# Fitting a nanobody to the VapC ribonuclease of Emticicia

This site on Emticicia VapC set a mixed chemical problem: aromatic and aliphatic side chains lay beside charges and exposed backbone. A binder had to cover the greasy parts without depriving the polar groups of partners. Nothing was measured, and all structures and effects described here came from structure prediction.

Target sequence: MVLLDTNVIIGYIRKDVSCPPERFISIITVGELKAFSIKSKWGAEKRLRLNKYLQTLQVLDIDEKISDIYAEIDAFSQGLHPEKKLTISSRNMGKNDLWIAATAYFFDIPLQTTDNDFDHLTEFGLKLDKASL

Starting nanobody: DVQLVESGGGLVQPGGSLRLSCAASESVFKGRSMAWYRQGPGEQRELVAVISAYDGTIYADSVKGRFTISRDNAKNMVYLLMSNLRPEDTAVYYCNRVNAGPWGQGTQVTVSS

Structure prediction before any mutation:
């Protein structure tokens, strides 16, 4: 089981390859993918691929218990957590990235990403799967 | 090493109910997401349901609204309440940590008219 970041899904769509089984996306990523398809002016073929992936991938919603994890990750990332100490430079994460990381952590599944913005969260206990696209 | 014992399987008529149990060692269970998987004859093992350490749940589309996963953290137990069972639910059911390798013997569920 793996949670896929937005850029990983964009890679699958561009290469027109099947997504492996037991892959999930956040509802936040669904919004980002739809916005990206509009801003990038995707044609009918890429829009059909997007719709196919959204129908086959299981979408994970956010809920109140995930918001608790969101708050923990944000405080940790900024070096302001009272009990969990960040040993590297603090950072102000993007709000969507906070929700995506909180979702992966909440379910104890790896986040697959090409992004370095999550790397400090391995100290928090987030499992990362660094993909090369 | 890894200690996973599934139980509660059996023969049931369509529309019936069963409750599966999974006893795990503390080292397997504590702080981890737990899952039920199933494997039908000649099929690959597939995910049925997940429960996180925070009681968040994920269900396969084929079982949503019929199956309920739960956990007892004090007893290191995971449960699967299966309702409105169908012949296609016939499988060996396995419990494990999410994305983990060592499997128990499983428990057979047979739904037959």
């Amino acid at each position: 089981m793996v949670l896929l970041d937005t850029n990983v899904i964009i890679g699958y769509i561009r290469k027109d390859v099947s997504c492996p089984p037991e892959r999930f996306i956040s509802i936040i990523t669904v919004g980002e993918l739809k916005a990206f398809s509009i801003k990038s002016k995707w044609g009918a073929e890429k829009r059909l691929r997007l719709n196919k992936y959204l129908q086959t991938l299981q979408v994970l919603d956010i809920d109140e218990k995930i918001s608790d994890i969101y708050a923990e990750i944000d405080a940790f990332s900024q070096g302001l957590h009272p009990e969990k100490k960040l040993t590297i430079s603090s950072r102000n994460m993007g709000k969507n990235d906070l929700w995506i990381a909180a979702t992966a952590y909440f379910f104890d599944i790896p986040l697959q990403t090409t992004d370095n913005d999550f790397d400090h969260l391995t100290e928090f206990g987030l499992k990362l799967d660094k993909a090369s696209l | 090493d890894v200690q996973l014992v599934e139980s509660g399987g059996g023969l049931v008529q369509p529309g019936g109910s069963l409750r599966l149990s999974c006893a795990a060692s503390e080292s397997v269970f504590k702080g981890r997401s737990m899952a039920w998987y199933r494997q039908g004859p000649g099929e690959q093992r597939e995910l049925v349901a997940v429960i996180s350490a925070y009681d968040g749940t994920i269900y396969a589309d084929s079982v949503k609204g019929r199956f309920t996963i739960s956990r007892d953290n004090a007893k290191n137990m995971v449960y699967l309440l299966m309702s409105n069972l169908r012949p296609e639910d016939t499988a060996v059911y396995y419990c494990n940590r999410v994305n983990a390798g060592p499997w128990g013997q499983g428990t057979q569920v047979t739904v037959s008219s």

Numbering is sequential along each chain, with no antibody scheme. All mutations are in the binder, and "the parent" is the best design up to that point.

## 1. Y59V

Binder Y59, in CDR2, hydrogen bonded through its backbone to target Q58. With valine there, predicted binding improved, and this variant became the parent. The backbone bond survived, so the ring seemed dispensable, though the contacts did not explain the gain.

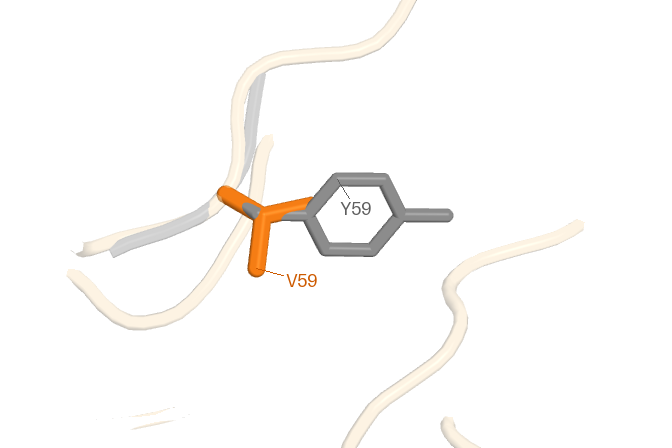
Y59V, with no target residue near enough to draw; close-ups show old side chains in gray, new ones in orange and target residues in blue. In every panel, a dashed line is a polar contact in that particular model; the text goes by what most predictions agree on, which may be fewer bonds.

## 2. Y54R

Y54, also in CDR2, rested against target I69 and F106. Predicted affinity was essentially unchanged, and the parent stayed. Arginine lay along target Y105 and F106, hydrogen bonded to the Y105 backbone and formed a salt bridge with target D108. Binder R32 lost its own bridge to D108, so gain and loss may have cancelled.

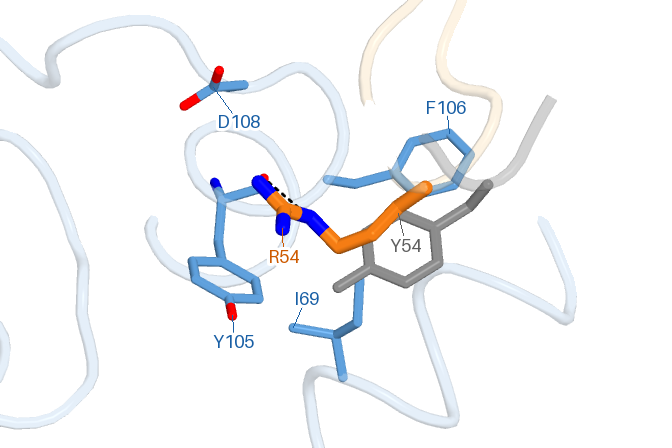
Y54R with target I69, Y105, F106 and D108.

## 3. S33V, I58M and N99Q

S33 in CDR1 hydrogen bonded to target F107 and D108, I58 in CDR2 contacted target F24, L60 and F107, and N99 in CDR3 bonded to the backbone of target M1. By the model, this variant was far less likely to bind. It had no reliable placement. Valine lacks serine's hydroxyl, a plausible cost, but any of the mutations could have been responsible.

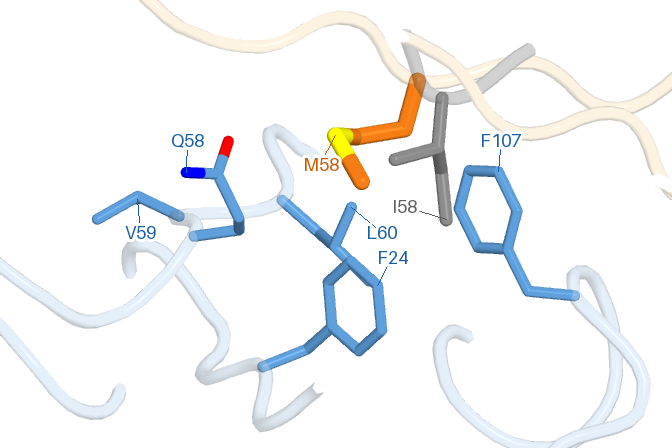
I58M with target F24, Q58, V59, L60 and F107.

## 4. I58L

I58 sat on the hydrophobic patch of target F24, L60 and F107. Leucine was predicted to be harmful. It kept F24 and L60 but traded F107 for target Q58, while binder S33 lost its backbone bond to target D108. Moving the branch point apparently spoiled the fit in this pose.

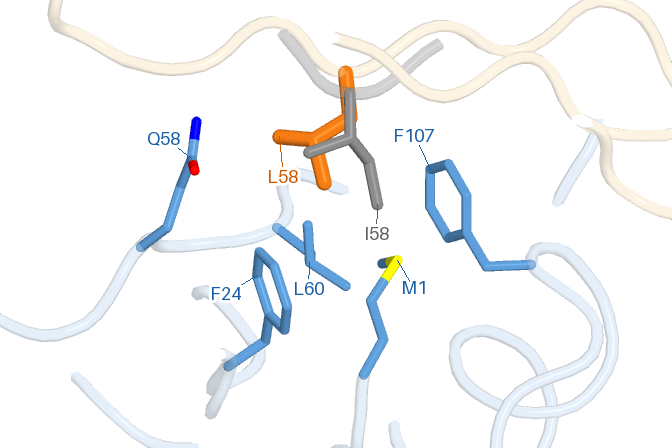
I58L with target M1, F24, Q58, L60 and F107.

## 5. R32S

R32 in CDR1 formed a salt bridge with target D108, close to the like charge of target K127. Predicted affinity fell. Serine made no lasting contact, the pose shifted, and binder S33 rearranged its hydrogen bonds. Losing the bridge with no new charge partner for D108 probably contributed.

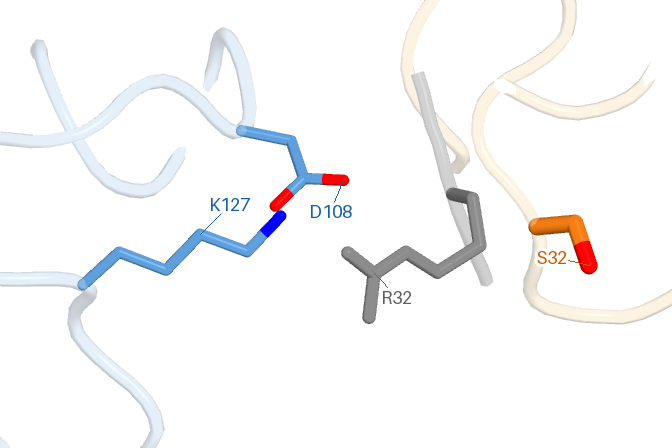
R32S with target D108 and K127.

## 6. S52L and D55Y

In CDR2, S52 nestled against target F106 and F107, while D55 only grazed target K65. Predicted binding was sharply reduced. The model could not settle on a complex. Both replacements added bulk, so crowding was a reasonable guess, though neither was tested alone.

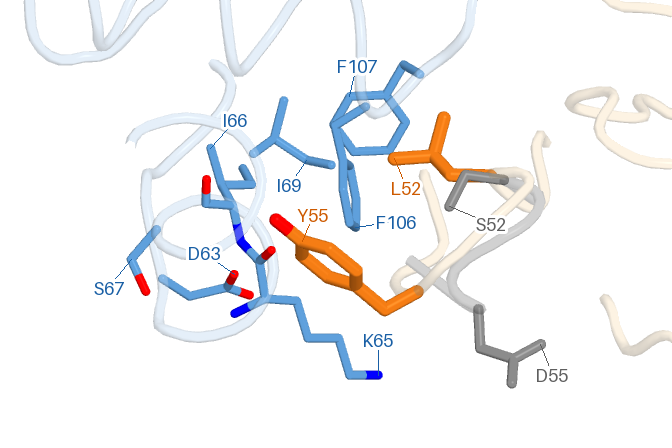
S52L and D55Y laid onto the parent's pose, with target D63, K65, I66, S67, I69, F106 and F107.

## 7. Y54F and V98I

Y54 touched target I69 and F106, and V98 in CDR3 touched target M1 and I109. The pair lowered predicted affinity. Both new side chains kept those partners, and F54 added target Y105, so the contacts offered no clear explanation.

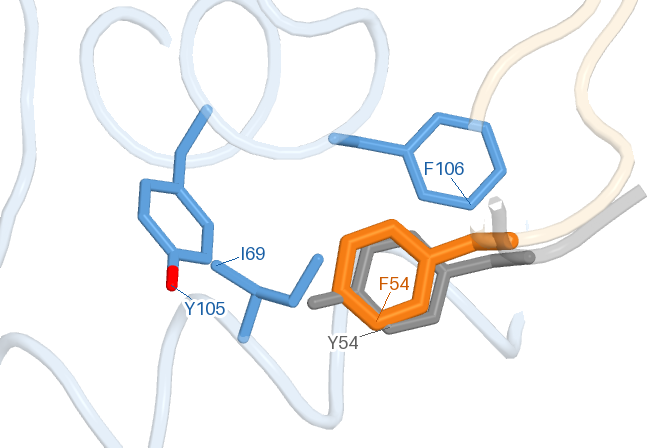
Y54F with target I69, Y105 and F106.

## 8. D55E

D55 lay at the edge of contact with target K65. Glutamate made the design less likely to bind, by the model. It still only brushed K65, so the extra methylene may have added flexibility without securing a better charge pair.

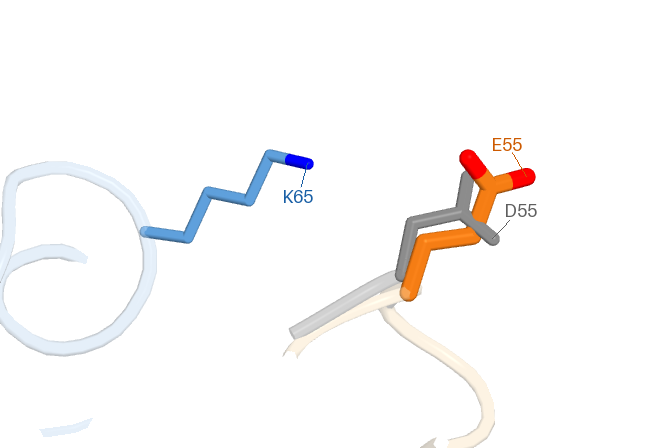
D55E with target K65.

## 9. S33M, S52N and G56T

S33 bonded to target F107 and D108, S52 lay against target F106 and F107, and G56 in CDR2 skimmed the same rings. Predicted affinity fell steeply. No trustworthy pose emerged. Each mutation enlarged a small residue near these rings, suggesting a shortage of room without identifying a culprit.

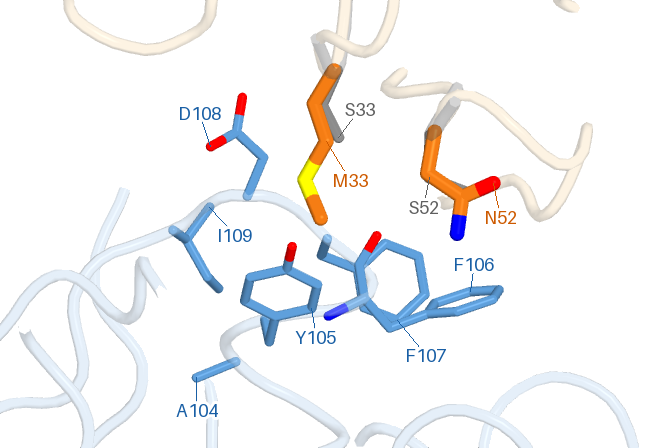
S33M and S52N laid onto the parent's pose, with target A104, Y105, F106, F107, D108 and I109.

## 10. R32H and Y54F

R32 paired with target D108, and Y54 leaned on target I69 and F106. Together the mutations were predicted to be harmful. Histidine, usually uncharged, held no steady contact, while F54 touched target I69, Y105 and F106. The pose shifted, as it had with R32S, which hinted at the lost charge, although Y54F was also in variant 7.

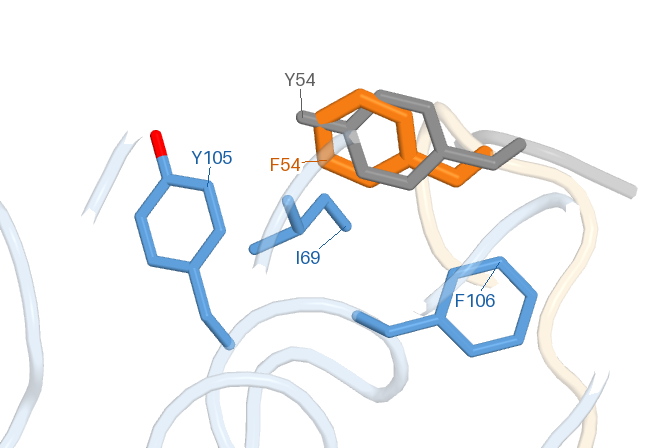
Y54F with target I69, Y105 and F106.

## 11. Y54R, T57R and I58L

Y54 contacted target I69 and F106, T57 in CDR2 scarcely reached target F107, and I58 covered target F24, L60 and F107. Predicted affinity rose, making this the new parent.

In a shifted pose, L58 kept all of isoleucine's partners and added target M1 and I109. R54 lay along target Y105 and F106 and bonded to the Y105 backbone, while R57 remained peripheral. Binder R32 gave up target D108, which accepted a hydrogen bond from binder S33. Alone, Y54R had been neutral and I58L unfavorable, so the benefit probably depended on the combination.

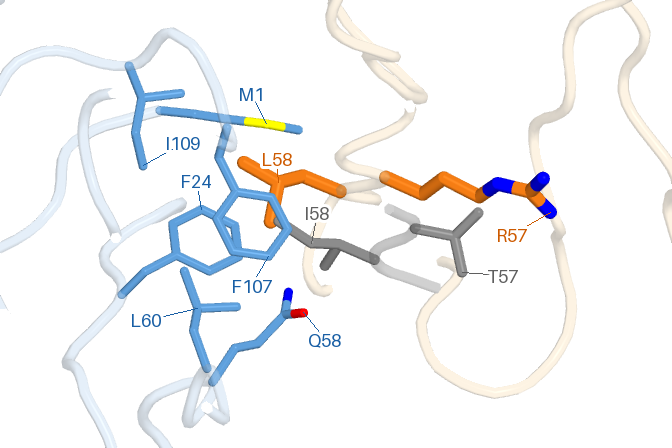
I58L and T57R with target M1, F24, Q58, L60, F107 and I109.

## 12. G56S and V59Y

G56 lightly touched target F106 and F107, and the V59 backbone bonded to target Q58. The variant was much less likely to bind, by the model. Its position on the target was uncertain. Tyrosine at 59 had been compatible with the starting pose, which cast suspicion on G56S, since glycine permits tight approaches and unusual backbone angles.

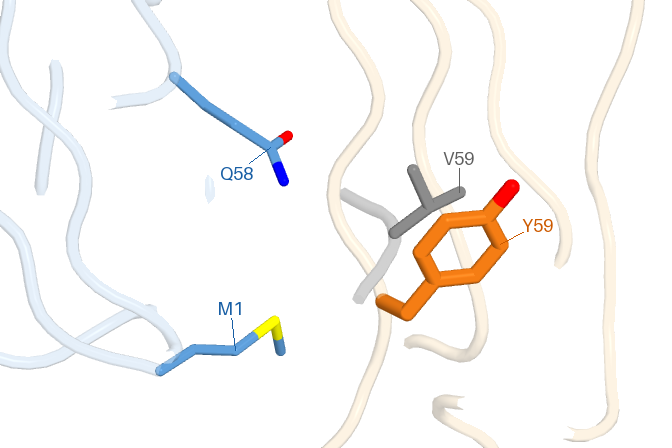
V59Y with target M1 and Q58.

## 13. V50K and G101T

V50 in CDR2 touched target M1, while G101 in CDR3 had no stable contact. The pair was predicted to be helpful and was carried forward. K50 stretched across target M1, D108 and I109 and hydrogen bonded to the D108 backbone, despite nearing target K127. Lysine's hydrocarbon stem and polar tip plausibly suited this mixed surface. T101 stayed out of contact, but an indirect contribution could not be excluded.

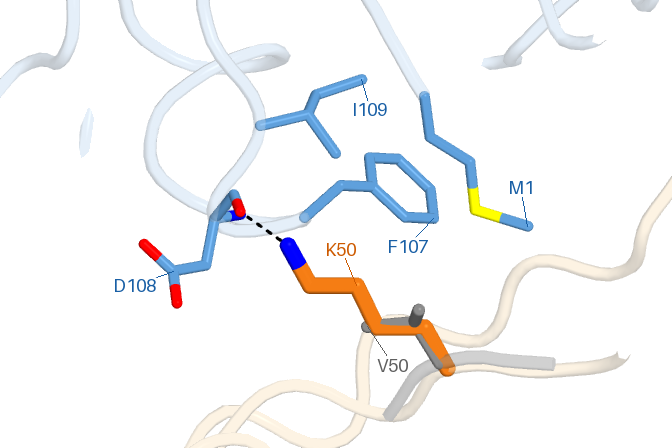
V50K with target M1, F107, D108 and I109.

## 14. S52T and G56N

S52 hydrogen bonded to the backbone of target F106 and touched target F107, with G56 just reaching both. Predicted affinity was far lower. The model found no dependable pose. Threonine retained a hydroxyl, so added bulk at either position or lost glycine flexibility seemed likelier causes.

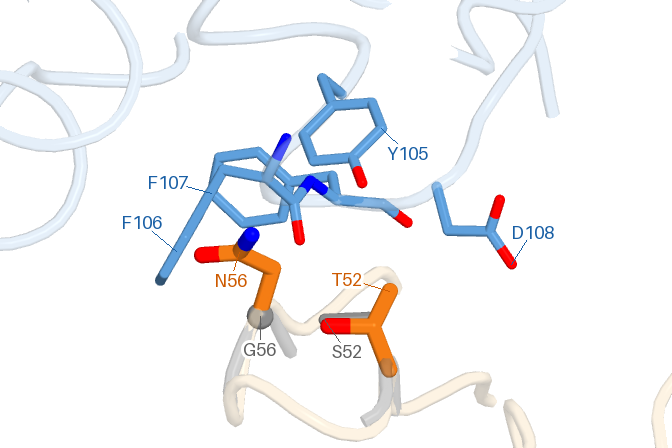
S52T and G56N laid onto the parent's pose, with target Y105, F106, F107 and D108.

## 15. R57M

R57 had only marginal contact with target F107. Methionine was predicted to be harmless but no better, so the parent was retained. M57 was equally peripheral, suggesting that a positive charge was unnecessary here.

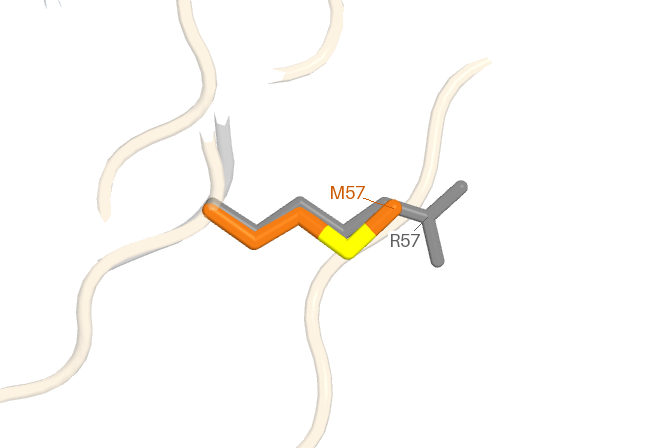
R57M, with no target residue near enough to draw.

## What the target wanted

Variant 13 was the best overall, carrying V50K, Y54R, T57R, I58L, Y59V and G101T. Its interface was confidently modelled, and its predicted binding was greatly improved over the start.

Final nanobody: DVQLVESGGGLVQPGGSLRLSCAASESVFKGRSMAWYRQGPGEQRELVAKISARDGRLVADSVKGRFTISRDNAKNMVYLLMSNLRPEDTAVYYCNRVNATPWGQGTQVTVSS

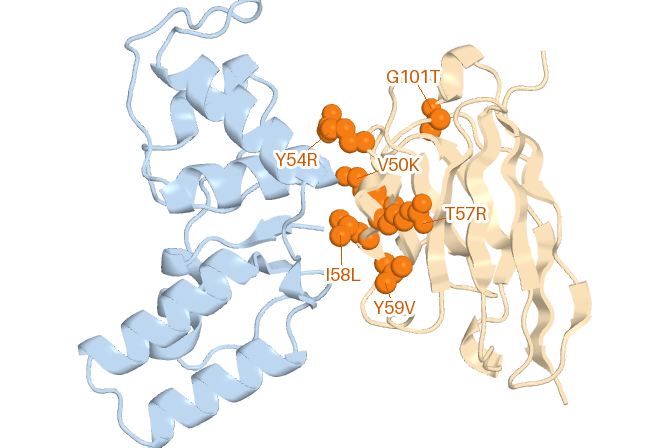
The final complex, with the target pale blue, the binder pale orange and side chains that differ from the start as orange spheres.

The predictions favored an interface carried mainly by CDR2. An aliphatic residue at binder 58 covered target M1, F24, L60, F107 and I109, with leucine succeeding only alongside other changes. Long, polar-tipped K50 and R54 combined side-chain contact with hydrogen bonds to the target backbone at D108 and Y105. Small hydroxyl residues suited binder 33 and 52, bonding to target D108 and the F106 backbone. At the rim, binder D55 formed a salt bridge with target K65, and the V59 backbone held target Q58. Position 57 tolerated arginine or methionine.

The predictions argued against lengthening D55 and, in the earlier pose, against replacing R32. Above all, they disfavored enlarging binder S33, S52 or G56: every variant that did so lost a reliable pose, although each carried more than one mutation.